Q: The target is putative VP5, and the binder is a 126-residue nanobody.

Target sequence: MKYGIYAIFDAVSGVFTAPTIDLADSAAARNFRKMCADAGSMVNFAPADFAIYRIGDFDVETGAITPLSPVMCVLRGSDVKGDENV

Starting design: QVQLVESGGGLVQPGGSLRLSCAASGFGFIYPYARFLGWFRQAPGQGLEAVAAIRVKHGRTYYADSVKGRFTISRDNSKNTLYLQMNSLRAEDTAVYYCAAEAFSLSGSWGFETYWGQGTLVTVSS

Co-folded model of the target and the binder:
């Protein structure tokens, strides 16, 4: 069984966040949308600067980490639709 | 550990000015992976509103439309201090103002966590 390893790329800073694990790309994308739409988050000022990537796989049975090469963009902040503000 | 302490709040007449300061301490705040410093406010009986933010690495600034042109966010890296210059104050600016930092945290969502100060009250009244 494999989980995805995800990190958010900040195009202005030129760096990824510390990675986290999620069950699937759709779950990671949902969490990223929530982050971009959160009025209590400073990311809400500039969601277009961010994108979430799948950077690898984690095997829960073996503990193996397999990097993706190249890393895969799952969702760009520029494509996130906060239904009323974009 | 990251600590944020606000100062400079108080009572001011409409049209007046105040300068808020936020002194920061702790390792997480200083590292290049900290992304934003900012000011939020909460008026009585209202939700939290983001007022202004500044990017740590490149210094790009962001403002809520309600304060644009009147408020200026800035920082002094040598003093580890964030500022909010508030000009042309209005009654609707009355709120508790919070300093905030998005900094690296092993327990935070996506490896970051927002740290908050305790707030400083700004009252704009005749």

How does this design sit on the target?

A: It has no reliably predicted placement. All structures and binding effects here are computed, and none has been checked by experiment. Numbering runs sequentially along each chain rather than following an antibody scheme.

Q: What does A100G do in the binder's CDR3 loop?

A: Computed binding stays about level, so the start remains the running best. Glycine removes a methyl group and frees the backbone, but neither version settles into a definite pose.

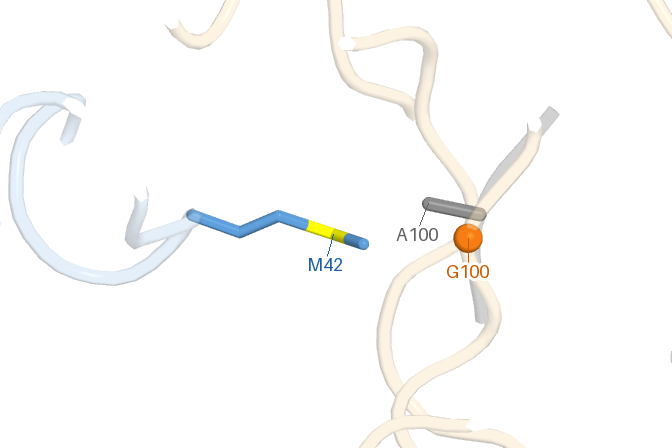
A100G beside target Met42, with the old side chain gray, the new one orange and target residues blue. These views use one predicted model apiece and draw its polar contacts as dashes; the text follows the consensus of the predictions, so the two can differ.

Q: What about H58R in CDR2 with W110N in CDR3?

A: The pair underperforms in silico and is dropped. It adds a positive charge and trades a large aromatic group for a small amide. With the placement still uncertain, contacts cannot explain the decline.

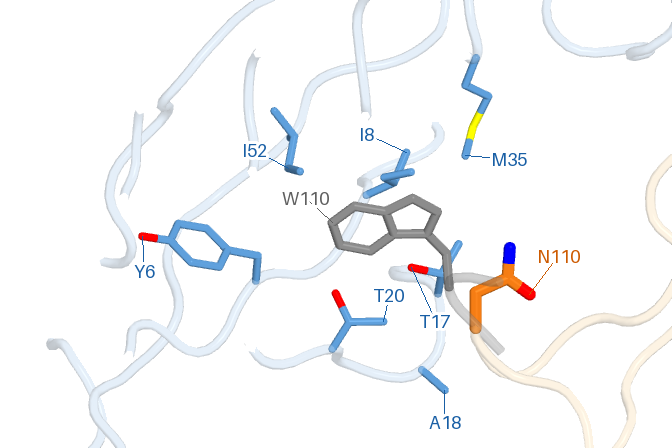
W110N with target residues including Ile8, Thr20 and Ile52.

Q: And R55M in CDR2?

A: Computed binding goes down, so the binder keeps Arg55. Methionine is long but uncharged, which suggests that arginine's charged tip is useful, although neither design has a dependable pose to show how.

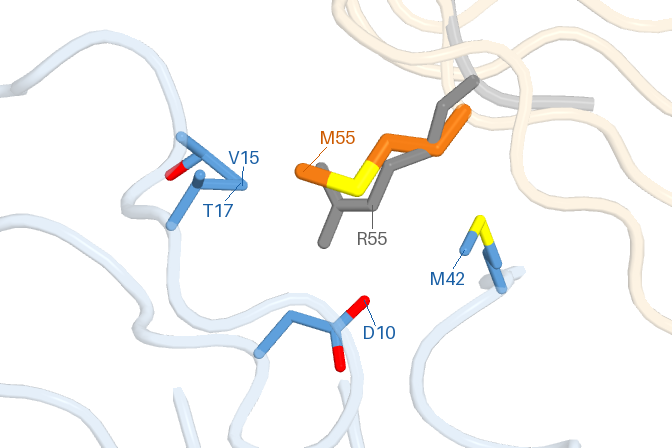
R55M near target Asp10, Val15, Thr17 and Met42, with the old binder laid onto the new pose.

Q: How does H58N with W110Y fare?

A: It outperforms the start in silico and becomes the running best. A definite pose now emerges. Binder Tyr110 rests against target Ile8, Thr20, Asn31 and Ile52, with a hydrogen bond to Asp22 and a backbone hydrogen bond to Thr17. Binder Asn58 grazes target Val12. A ring tipped with a hydroxyl plausibly suits the partly greasy, partly polar patch around Tyr110, but neither change can take the credit alone.

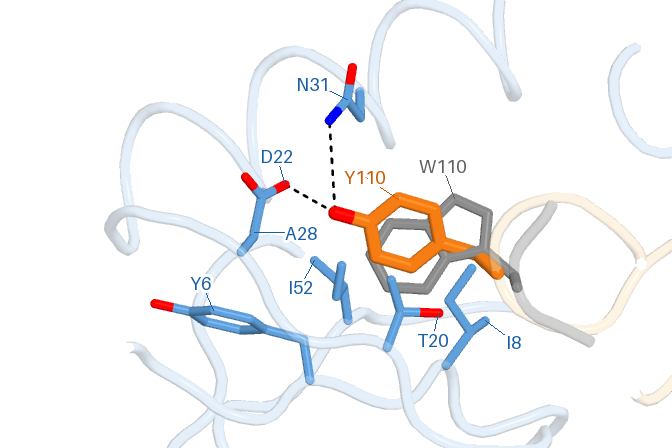
W110Y among target residues including Ile8, Thr20, Asp22, Asn31 and Ile52.

Q: What happens with F36V in CDR1 plus R55K?

A: They are predicted to impair binding severely and are discarded. In the running best, binder Phe36 nestles against target Met42, Val43, Ala46 and Phe50, while binder Arg55 forms salt bridges with target Asp10 and Asp49 and leans on Val12. Afterward, no clear pose remains. Valine may underfill the hydrophobic patch, and lysine may bridge the acids less well.

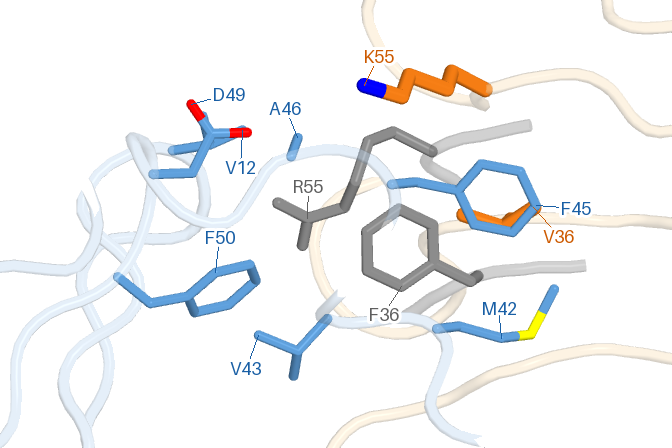
R55K and F36V with target residues including Val12, Met42, Asp49 and Phe50.

Q: What about R55F alone?

A: Computed binding falls sharply, so Arg55 stays. Phenylalanine cannot form salt bridges with target Asp10 and Asp49, and the placement becomes uncertain. Together with the methionine result, this suggests that hydrophobic bulk cannot replace positive charge here.

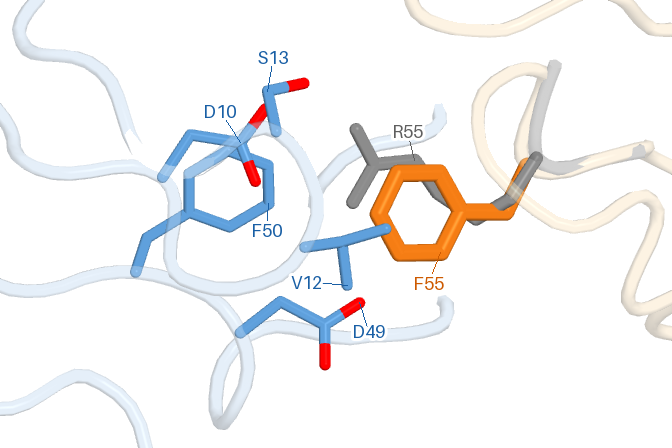
R55F near target Asp10, Val12 and Asp49, with the variant laid onto the earlier design's pose.

Q: And F36L combined with Y110G?

A: This design underperforms badly in silico and is set aside. The binder loses the ring facing target Met42 and Phe50, the ring facing target Ile8 and Ile52, and its defined pose. Either change could be responsible.

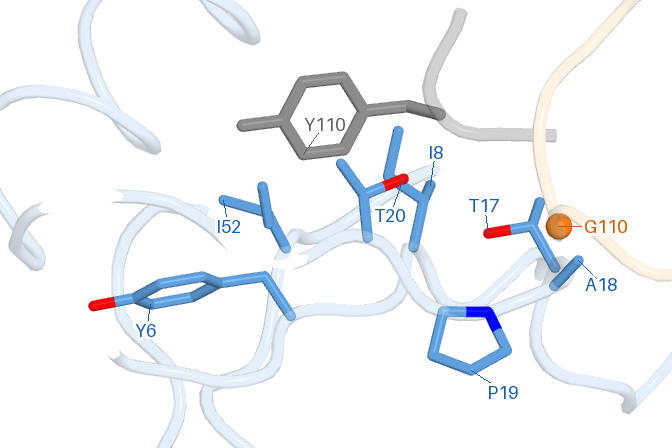
Y110G near target Ile8, Thr20 and Ile52, with the variant laid onto the earlier design's pose.

Q: What does E102H do in CDR3?

A: Predicted binding is essentially unchanged, and so the running best stands. Binder Glu102 hydrogen-bonds to target Ser41 and the backbone of Met42 and Val43, whereas histidine simply lies against Met42. Binder Phe36 and Phe112 also lose touch with target Val43. The glutamate's bonds may bring little net benefit, perhaps because pulling a charge out of water is costly.

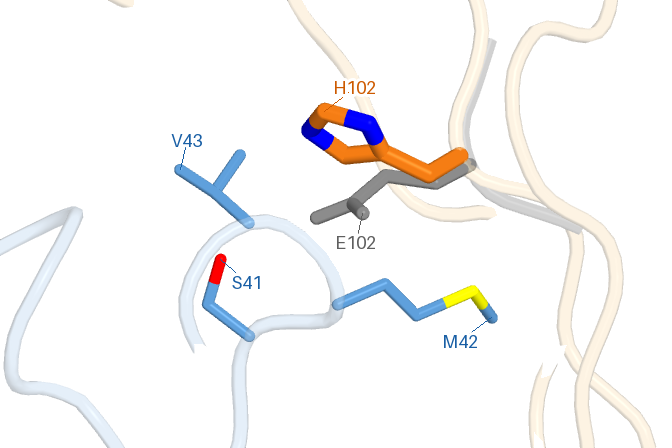
E102H beside target Ser41, Met42 and Val43.

Q: How about F36Y with K57M?

A: Computed binding goes down, and neither is kept. Binder Phe36 starts on the hydrophobic patch and Lys57, in CDR2, against target Val12, but the new design has no trustworthy placement. A hydroxyl may fit that patch poorly, or the lost positive charge may matter.

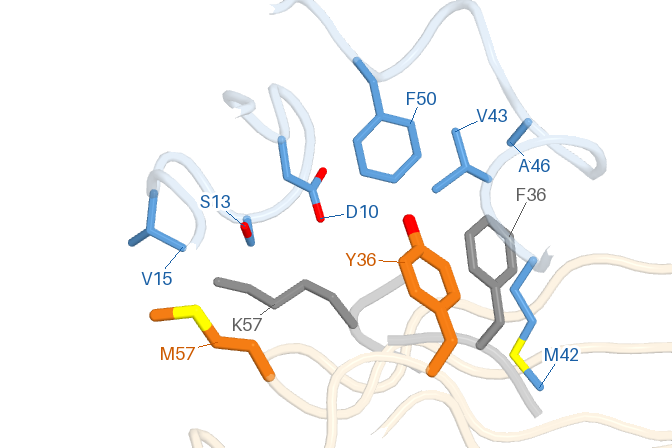
F36Y and K57M with target residues including Asp10, Met42, Val43 and Phe50.

Q: What comes of Y110T?

A: It performs about the same in silico, so Tyr110 is retained. Threonine only brushes target Ile8, Thr17 and Met35, giving up tyrosine's broad packing and hydrogen bonds, and binder Glu102 loses its bond to the backbone of target Val43. The contacts do not explain this tolerance, but the ring appears dispensable.

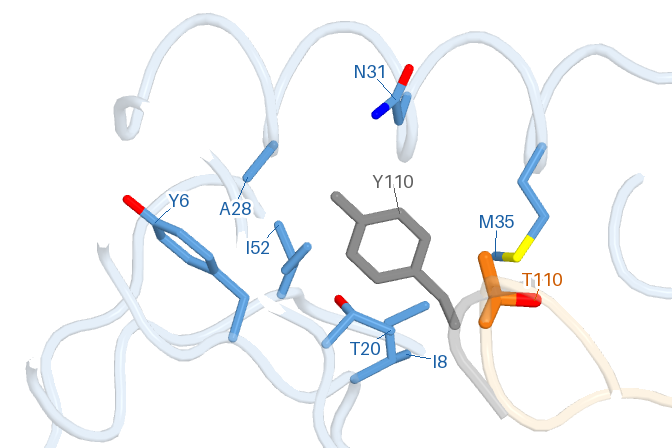
Y110T among target residues including Ile8, Thr20, Met35 and Ile52.

Q: And N58D?

A: It is predicted to impair binding greatly, so Asn58 stays. The asparagine makes only glancing contact with target Val12, yet the similarly shaped aspartate leaves no settled pose. Charge is a likely cause, since this loop also faces target Asp10 and Asp49, which could repel another acid.

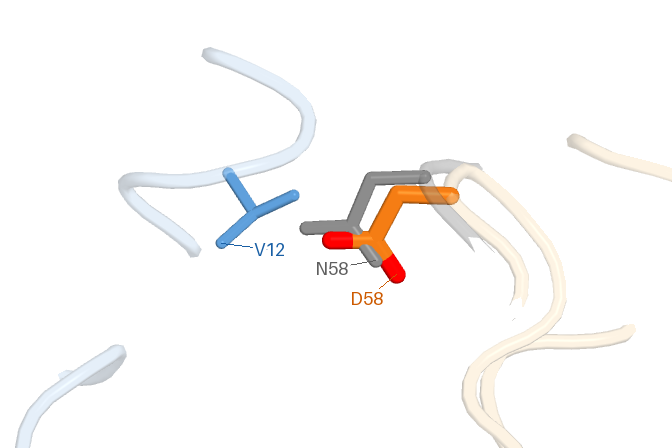
N58D beside target Val12.

Q: What does F36L do by itself?

A: Computed binding drops steeply, and Phe36 is kept. The fit against target Met42, Val43, Ala46 and Phe50 gives way to an uncertain placement. Leucine is also hydrophobic, so the ring's size and flat shape probably matter. This change could be enough to explain the earlier result with Y110G.

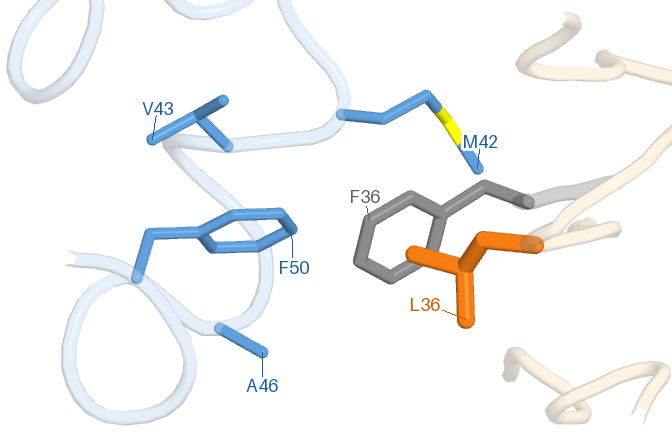
F36L with target Met42, Val43, Ala46 and Phe50.

Q: What about F104D in CDR3?

A: It is predicted to improve binding and joins the running best. Binder Phe104 lies against target Thr17, while aspartate has no lasting target contact. Elsewhere, binder Arg35 gains a hydrogen bond to target Ser13. The benefit may be indirect, perhaps through how the loops settle.

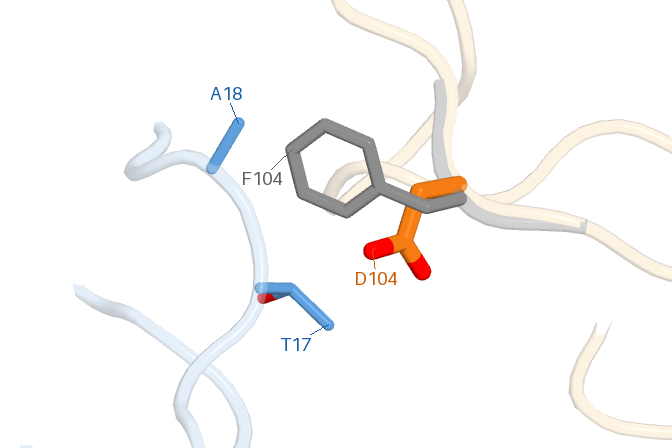
F104D near target Thr17 and Ala18.

Q: How do A100T and S105Y fare together?

A: They underperform by a wide margin in silico and are dropped. Binder residue 100 loses its light touch on target Met42, while residue 105 still only skims target Ala18. Binder Tyr62 gains a hydrogen bond to target Asp49, but binder Phe112 leaves target Ile8 and Met35, and binder Glu102 loses its bond to target Val43. The added bulk may distort CDR3.

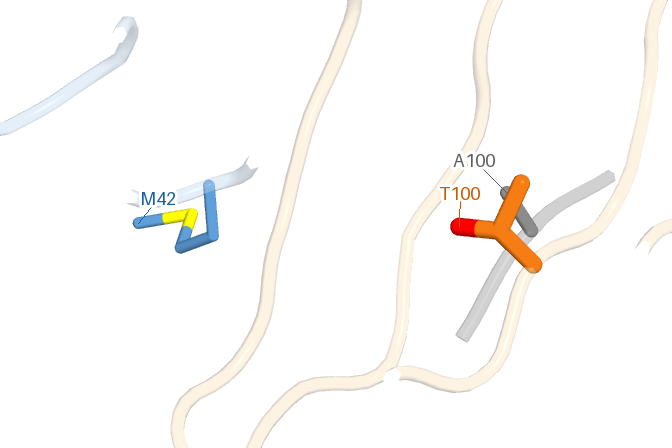
A100T beside target Met42.

Q: And E102A with L106M?

A: Computed binding declines, leaving the running best as it is. Binder Ala102 gives up the glutamate's hydrogen bonds and scarcely reaches target Met42, although Met106 sits more fully against target Ala18 than leucine does. Binder Arg35 and Phe112 lose contact with target Ser13 and Ile8, respectively. Alanine may be too small, but its effect is not isolated.

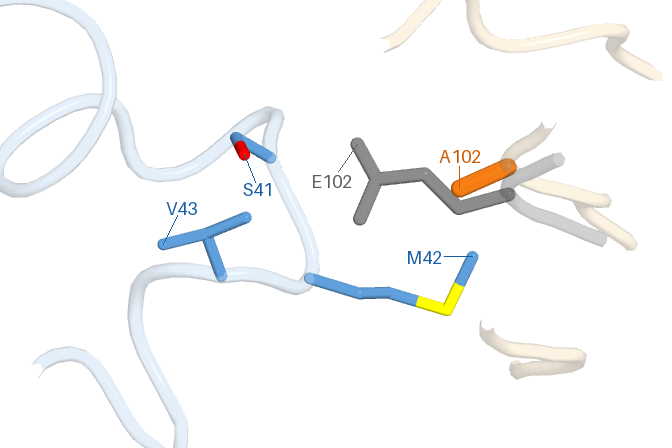
E102A beside target Ser41, Met42 and Val43.

Q: What does E102L do?

A: This design outperforms the running best in silico and replaces it. Leucine trades the glutamate's hydrogen bonds for light contact with target Met42 and Val43. Binder Phe36 regains contact with target Ala46, while binder Arg35 loses its bond to target Ser13. A sizable nonpolar side chain may suit these greasy neighbors better than glutamate or histidine.

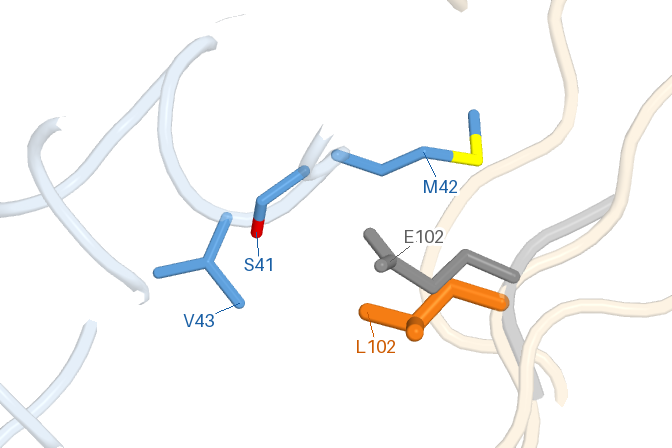
E102L beside target Ser41, Met42 and Val43.

Q: What about Y33M and A34L in CDR1?

A: Computed binding goes up, and both are carried forward. Neither original residue has a persistent target contact. Afterward, binder Met33 just grazes target Ser13 and Leu34 still has none, so the contacts offer little explanation.

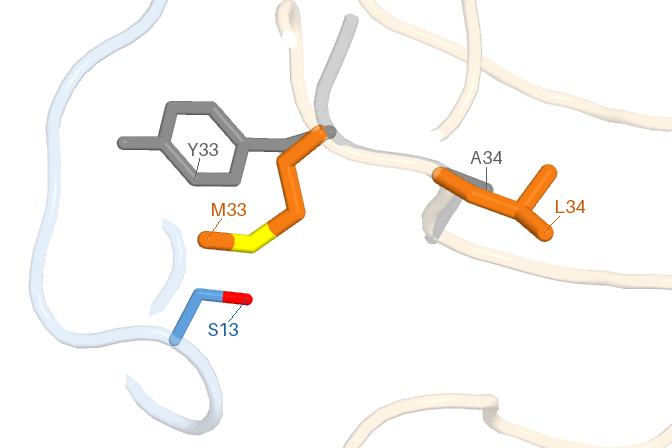
Y33M and A34L with target Ser13.

Q: And A53L with R55K in CDR2?

A: The pair is predicted to impair binding heavily and is not kept. Binder Ala53 rests on target Phe45, and leucine reaches Met42 as well. Binder Lys55 preserves the salt bridges to target Asp10 and Asp49 and the contact with Val12. Crowding by leucine or poorer geometry with lysine is possible, but the contacts do not account for the loss.

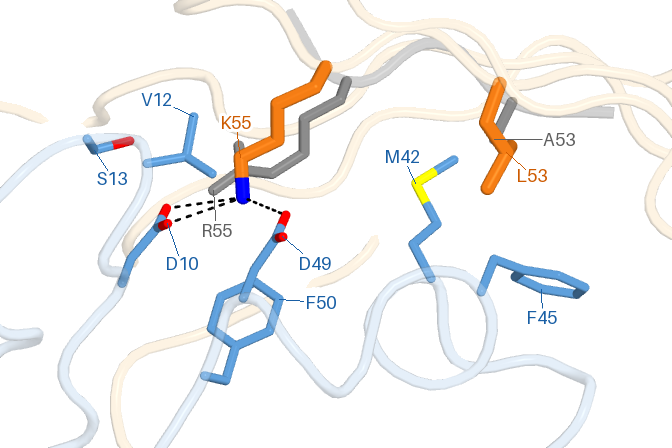
R55K and A53L with target residues including Asp10, Met42, Phe45 and Asp49.

Q: Which design is best overall?

A: The one carrying Y33M, A34L, H58N, E102L, F104D and W110Y. It far outperforms the start in silico and has a confidently predicted interface.

Its sequence is: QVQLVESGGGLVQPGGSLRLSCAASGFGFIYPMLRFLGWFRQAPGQGLEAVAAIRVKNGRTYYADSVKGRFTISRDNSKNTLYLQMNSLRAEDTAVYYCAALADSLSGSYGFETYWGQGTLVTVSS

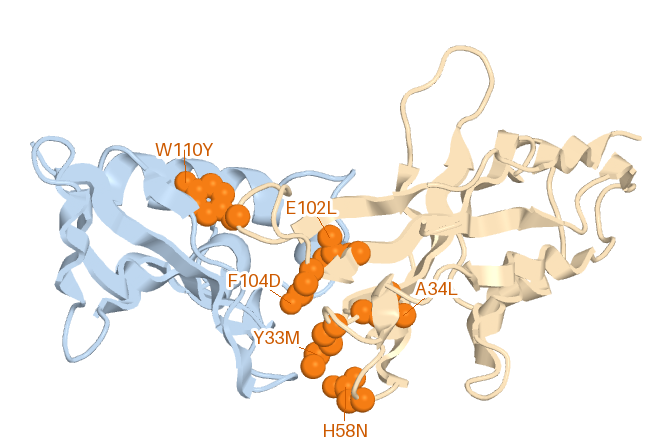
The final complex, with the target pale blue, the binder pale orange and side chains that differ from the start as orange spheres.

Q: What does this target want from a binder?

A: The predictions favor phenylalanine at binder position 36, against target Met42 and Phe50, and arginine at 55, pairing with target Asp10 and Asp49. They also favor neutral asparagine at binder position 58 beside target Val12, leucine at 102 against target Met42, and aspartate over phenylalanine at 104.

Binder Tyr110 covers target Ile8, Thr20 and Ile52 and hydrogen-bonds to Asp22 and Asn31, though threonine does about as well where it is tried. The modelled interface also rests on positions never varied: binder Phe112 on target Ile8, Met35, Val43 and Phe50, binder Phe40 on target Met42, binder Ala50 and Tyr62 on target Phe45, and binder Arg35 paired with target Asp10.

In the binder, the predictions argue most clearly against leucine at 36, an uncharged hydrophobic residue at 55 and aspartate at 58. Extra bulk at 53, 100 or 105 and lysine at 55 also look unfavorable, though that evidence comes only from paired changes.